Q: An arginine sits on a strand of this target, in a sheet that also carries acidic and hydrophobic side chains. What does an antibody need to fit there? The target is a LEA-2 (late embryogenesis abundant) domain-containing protein from Camelineae.

Target sequence: MVRSNDVKFQVYDVELTHFDLESNNNLQYSLSLNLSIRNSKSSIGIHYDRFEATVYYMNQRLGAVPMPLFYLGSKSTTLLRALFEGQTLVLLNGNERKKFEDDQKTGVYRIDLKLSINFRVMVLHLVTWPMKPIVRCHLKIPLALGSSNSNGRFDFQSTRCHVGF

Starting antibody Fv: VH: EVQLQQSGVELVRAGSSVKMSCKASGYTFTSYYMNWVKQRPGQGLEWIGYNFASTGYTTYNEKFKGKTTLTVDKSSNTAYMQLRSLTSEDSAVYFCARDPQNLPGDILEYWGQGTTLTVSS VL: DIQMTQIPSSLSASLGDRVSISCRASQDIDGFLNWYQQKPDGTIKLLIYFTSNLLSGVPSRFSGSGSGTDYSLTISNLEQEDIATYFCQQDFKRTVTFGGGTKLEIK

The predicted pose of the binder on its target:
Amino acid sequence: MVRSNDVKFQVYDVELTHFDLESNNNLQYSLSLNLSIRNSKSSIGIHYDRFEATVYYMNQRLGAVPMPLFYLGSKSTTLLRALFEGQTLVLLNGNERKKFEDDQKTGVYRIDLKLSINFRVMVLHLVTWPMKPIVRCHLKIPLALGSSNSNGRFDFQSTRCHVGF
Amino acid sequence: EVQLQQSGVELVRAGSSVKMSCKASGYTFTSYYMNWVKQRPGQGLEWIGYNFASTGYTTYNEKFKGKTTLTVDKSSNTAYMQLRSLTSEDSAVYFCARDPQNLPGDILEYWGQGTTLTVSS
Amino acid sequence: DIQMTQIPSSLSASLGDRVSISCRASQDIDGFLNWYQQKPDGTIKLLIYFTSNLLSGVPSRFSGSGSGTDYSLTISNLEQEDIATYFCQQDFKRTVTFGGGTKLEIK
């Protein structure tokens, strides 16, 4: 049995190099997320069979990318980088528009990451439990390129994600 | 097949500037970081910085700020490094290098062949 | 800056030997350490990232280990093609520095 504390997902670095909402409601973005994934158990291995990363702004989906599949043995950590680039129609109500303007003023955007995963647990050479965890990360991501409105840089704080089974 | 083809040997006078190139092929140029590394004989390797080809975002080693300018031309899949106010300390081999797919941008998987720069007085 | 000290600076060993190269950081780098091989012709390739993760195509006789400030690259069953200079490199918290290199020769 794998519990939420046995598998650790962490966003340890980010680079948001573009985040522009145009007057036509087209949001252009370029975001790189560096993740670490750790299996803390000494007696199990984990086979990642499906792995998709999706980013949201104001609960609106910006984009999704497939991630490499892998096996992660006991007491092991791997790194992954997800790159999200594109443009998306984003319709913000009045309250959401004000929140966007606040983020723009600070140069720090509140972006949510969801990891949709299918994995299998291996115990004593047996593949046993297929599981479909959902991993959620609430990120405060500073804009990497300076705008005239972003004179002080907010350092990104490494963020541990919540794992739900 | 990922290939990084660097420009040829440079012999230049002290005080001048030089611009060298790194032409990329075999991958989607705008999806990766292009790193630059300096190697002097007996001095090992020094990281100069990287440029994210999609947006032009650039990070420099503090030692090389003011000395170097890293740029990209997306239409030709080419990264450039300009060095200015050249001195004999700038004589070295310079490499471009690209990050691996789905790994941090400052891990250097694919390397160009190097450009040798000799600065004469 | 995080300084990387690599020991030894040169190493002479026989075919089939097991050799280890040490890399020490001036501060804790939390496993963010990579290893590179530079062949005599000057070509460079990545062997290992994040302490111990081998790239695809790298022979299993190469292994990496360590934590905190102390890291090592081990080559078991040394082969002729392993003649090269080996570099460690940290990439902790958006900083990048290399060790001074270890030149490996076959006796």

A: The structures and binding effects discussed here all come from computation, not measurement. Numbering is sequential along each chain. The arginine is target R81, which faces CDR-H3. Target E15 meets CDR-H1 and CDR-H2, while VL reaches target Y12, D13 and L79.

Q: Does the VH Y50D mutant bind more or less avidly than the starting sequence?

A: Much less avidly, by prediction. VH Y50, in CDR-H2, hydrogen-bonds to target E15, and with aspartate the model cannot place the antibody reliably. Putting one carboxylate near another probably causes repulsion.

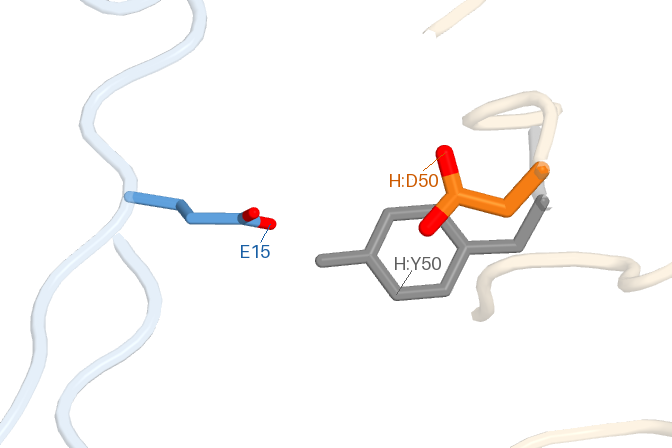
VH Y50D overlaid on the earlier pose near target E15, with the old side chain gray, the new one orange and target residues blue. Here and below, any dashes link polar atoms that lie close in one sampled model; some don't hold up in repeat predictions, and the text doesn't count them.

Q: Tell me plainly whether VH D99I helps or harms binding.

A: It is predicted to harm it badly. VH D99, in CDR-H3, forms a salt bridge with target R81, and the mutant has no dependable pose. Isoleucine cannot pair with a charge, which suggests that R81 needs its acidic partner.

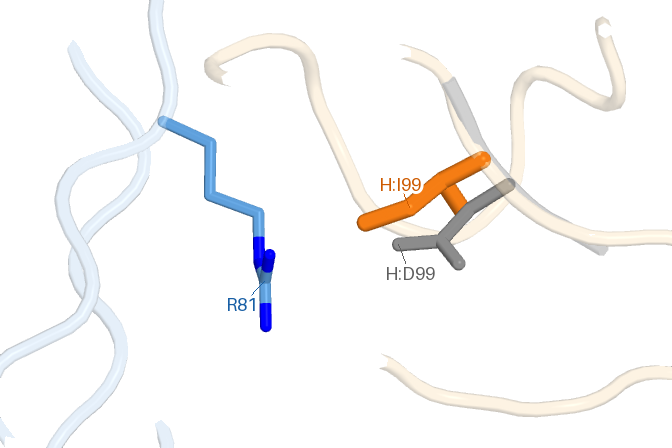
VH D99I beside target R81.

Q: Would VH Y57W count as an affinity-maturing change?

A: No, it erodes predicted affinity. VH Y57, in CDR-H2, rests against target E15, T17, A144 and L145. With tryptophan the placement becomes uncertain. The larger ring may fit poorly between strand and loop.

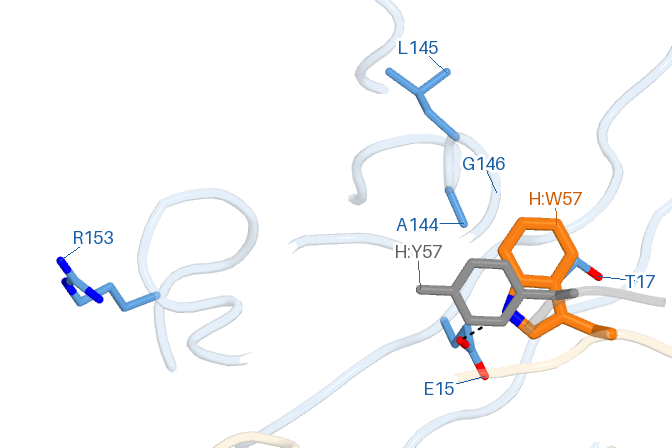
VH Y57W with target E15, T17, A144 and L145.

Q: How would you rate VH N102Y?

A: Beneficial, the predictions say, so this mutant becomes the parent sequence. VH N102, in CDR-H3, lies against target P68 and pairs backbone to backbone with R81. Tyrosine keeps both contacts, though it gives up asparagine's side-chain hydrogen bond to the R81 backbone. Aromatic rings stack well on proline, which may more than repay that loss.

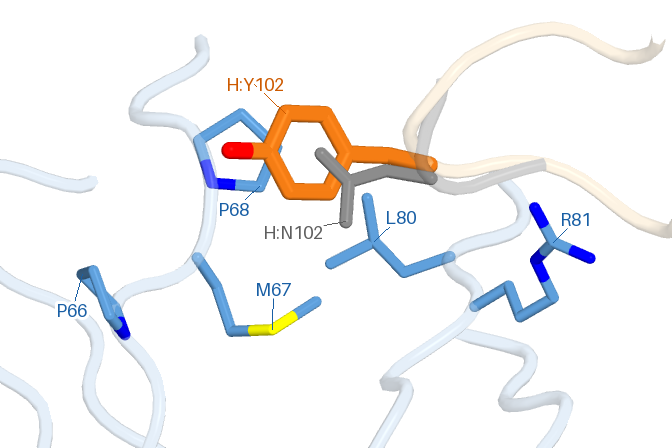
VH N102Y with target M67, P68 and R81.

Q: Does VL F32Y bind more or less avidly than this parent sequence?

A: Far less avidly, as modelled. VL F32, in CDR-L1, leans on target Y12, and the tyrosine mutant finds no convincing pose. The only addition is a hydroxyl, so the spot may be too tight or too nonpolar for it.

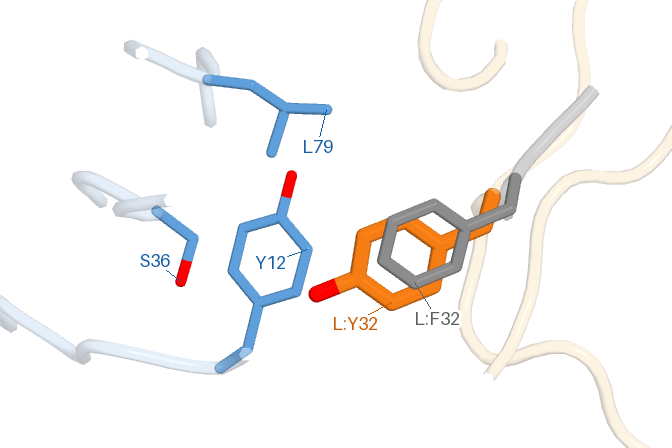
VL F32Y with target Y12 and L79.

Q: Does VH G105R help or harm?

A: It helps predicted binding and joins N102Y in the parent sequence. VH G105, in CDR-H3, only grazes target R81, whereas arginine forms salt bridges with target D13 and E15. The backbone of VH P100 also gains a hydrogen bond to R81. Some packing is lost: VH Y33 on target R81, VH L103 on target L79, and VH P104 on target N34. Matching the acidic patch seems to outweigh that.

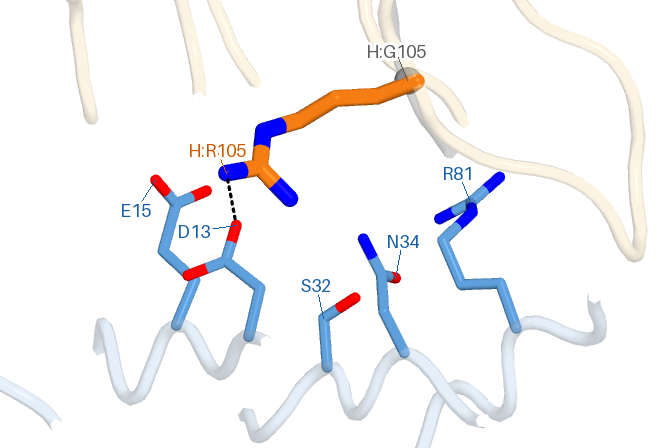
VH G105R with target D13, E15 and R81.

Q: Does VH P100A mature affinity?

A: No, computed affinity stays about flat, and the proline is kept. This CDR-H3 residue hydrogen-bonds to target R81 through its backbone, which alanine does equally well. VH Y33 picks up packing on R81 and VH Y57 on target L145, with no evident benefit.

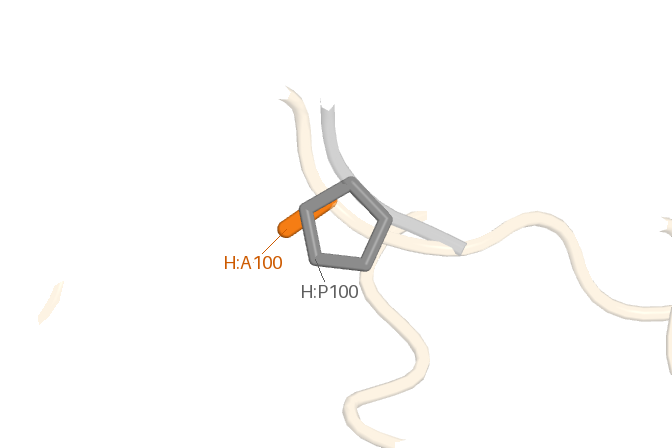
VH P100A, with no target residue close enough to be drawn.

Q: Rate VH Y50N as a modification.

A: Most likely neutral for predicted binding, so the parent sequence stands. Asparagine drops the hydrogen bond to target E15 and makes no lasting contact of its own, while VH R105 loses its bridge to target D13. The tyrosine's bond appears dispensable here. That points to charge as the trouble with Y50D, although that change was made before R105 was present.

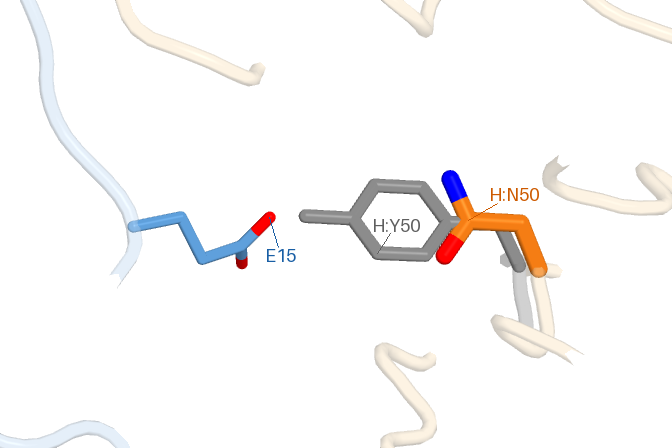
VH Y50N beside target E15.

Q: Is VL F32A a more or less avid binder than the parent sequence?

A: It is expected to be much less avid. In this parent sequence VL F32 touches both target Y12 and L79, and alanine holds on to neither. Taken with F32Y, this suggests that the patch wants a ring large enough to cover it, without a polar tip.

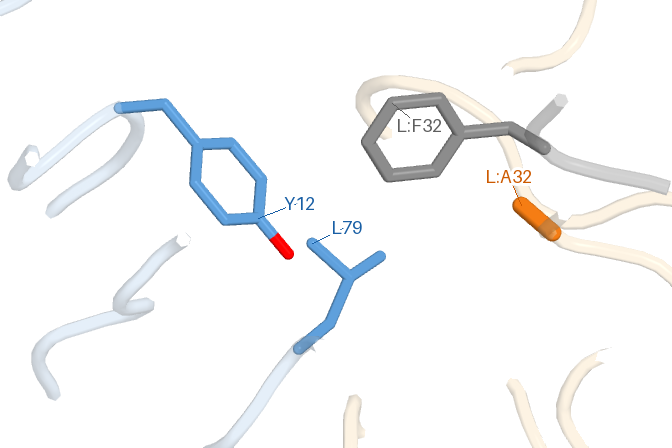
VL F32A with target Y12 and L79.

Q: Plainly, does VH P104I help or harm binding?

A: The model says it does great harm. VH P104, in CDR-H3, sits against target L79, and with isoleucine no trustworthy pose emerges. Both residues are nonpolar, so the likelier issue is shape: proline restricts the backbone and may hold the loop in position.

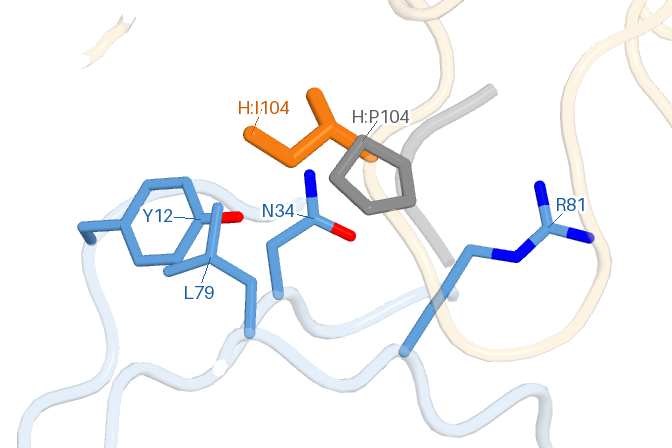
VH P104I with target Y12, N34, L79 and R81.

Q: Would VH Y102I be affinity-maturing?

A: No, predicted affinity falls sharply. VH Y102 now covers target M67 as well as P68. Isoleucine keeps P68 and the backbone pairing with target R81 but loses M67, and the backbone of VH L103 lets go of R81. New packing of VH R105 on target E15 and VL R94 on target R153 does not compensate. A branched side chain may be a poor substitute for a flat ring.

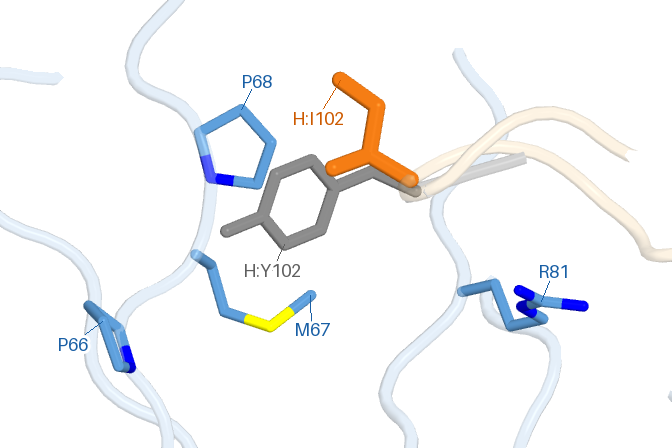
VH Y102I with target M67, P68 and R81.

Q: What is your rating of VH Y102D?

A: Very harmful, according to the predictions. Aspartate also retains target P68 and the R81 backbone pairing while losing M67, and VH R105 again settles against target E15. A short, charged side chain seems ill suited to a methionine and proline surface.

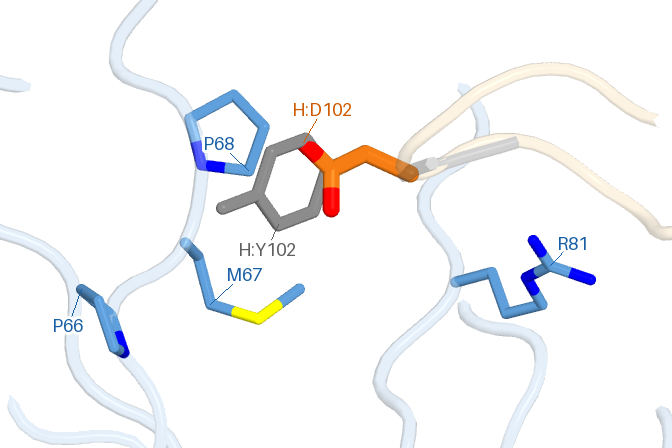
VH Y102D with target M67, P68 and R81.

Q: Does VH Y102L bind more or less avidly than the parent sequence?

A: Much less avidly in the model. Leucine keeps the same P68 and R81 contacts and misses target M67, while VH Q101 gains a backbone hydrogen bond to R81 and VH R105 packs against target E15. Hydrophobicity alone appears insufficient. With asparagine, isoleucine, aspartate and leucine all trailing tyrosine, the ring's breadth and reach are the likely advantage.

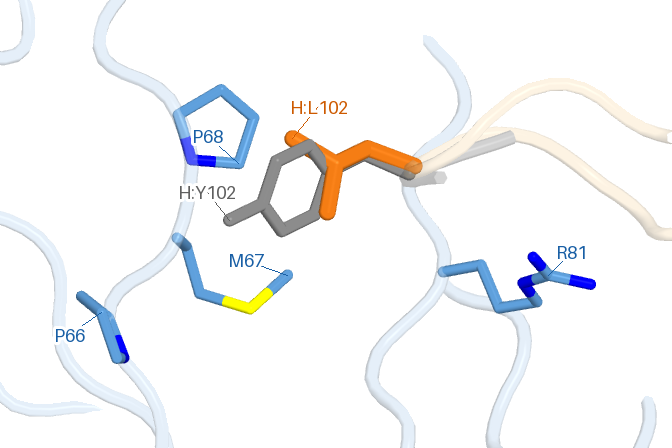
VH Y102L with target M67, P68 and R81.

Q: Do VH Y33H and VH Y57R together help or harm?

A: Together they help predicted binding, and both are carried forward. In CDR-H1, VH Y33 hydrogen-bonds to target E15, which histidine merely brushes. VH Y57 lies against target E15, T17, A144 and G146, whereas arginine only skims the loop from A144 to S147.

The contacts shift elsewhere too. VH S31 gains a hydrogen bond to target E85, VH Y32 meets target L83, and the framework residue VL Y49 hydrogen-bonds to target T78. VH Y50 releases E15, and VH F52 leaves L83 and E85. The new side chains' own contacts do not explain the gain, which may come from this reseating. Neither change is tested alone, so neither can take the credit.

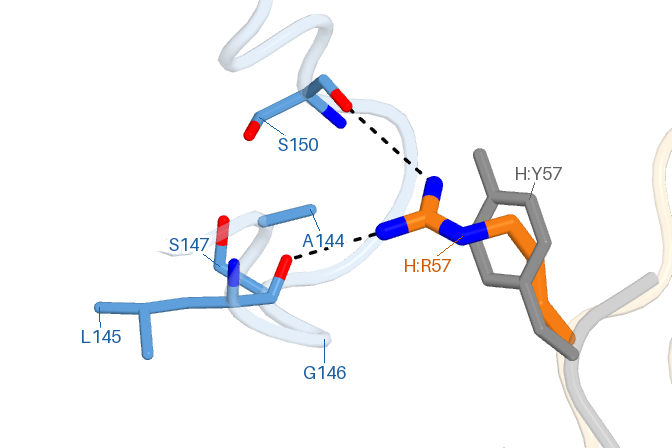
VH Y57R, with the old binder overlaid on the new pose, beside target A144, L145, G146 and S147.

Q: Which design comes out best overall?

A: That last mutant, which combines VH Y33H, Y57R, N102Y and G105R. It is predicted to bind far better than the start, with a confidently modelled interface.

Final sequence: VH: EVQLQQSGVELVRAGSSVKMSCKASGYTFTSYHMNWVKQRPGQGLEWIGYNFASTGRTTYNEKFKGKTTLTVDKSSNTAYMQLRSLTSEDSAVYFCARDPQYLPRDILEYWGQGTTLTVSS VL: DIQMTQIPSSLSASLGDRVSISCRASQDIDGFLNWYQQKPDGTIKLLIYFTSNLLSGVPSRFSGSGSGTDYSLTISNLEQEDIATYFCQQDFKRTVTFGGGTKLEIK

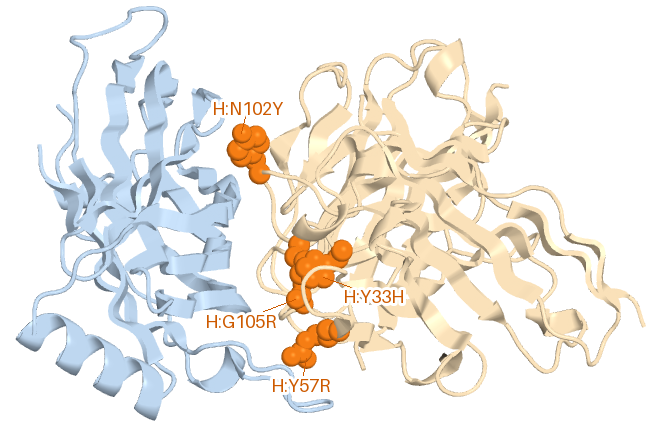
The final complex, with the target pale blue, the binder pale orange and the side chains that differ from the start as orange spheres.

Q: What does this target want from a binder?

A: The predictions favor a CDR-H3 built around target R81, with an acid at VH 99 and backbone hydrogen bonds from VH 100, 102 and 103. They favor tyrosine at VH 102 over target M67 and P68, proline at VH 104 against L79, and phenylalanine at VL 32 across Y12 and L79. The acidic strand suits positive partners: VH R105 pairs with target E15 and VL R94 with D13, though both lie near the like charge of target R153.

There appears to be latitude for alanine at VH 100, asparagine at VH 50, and histidine at VH 33 together with arginine at VH 57. The predictions argue against an acid at VH 50 near target E15, tryptophan at VH 57, removing the charge at VH 99, trading the rings at VH 102 or 104 for branched side chains, and either shrinking VL F32 or giving it a hydroxyl.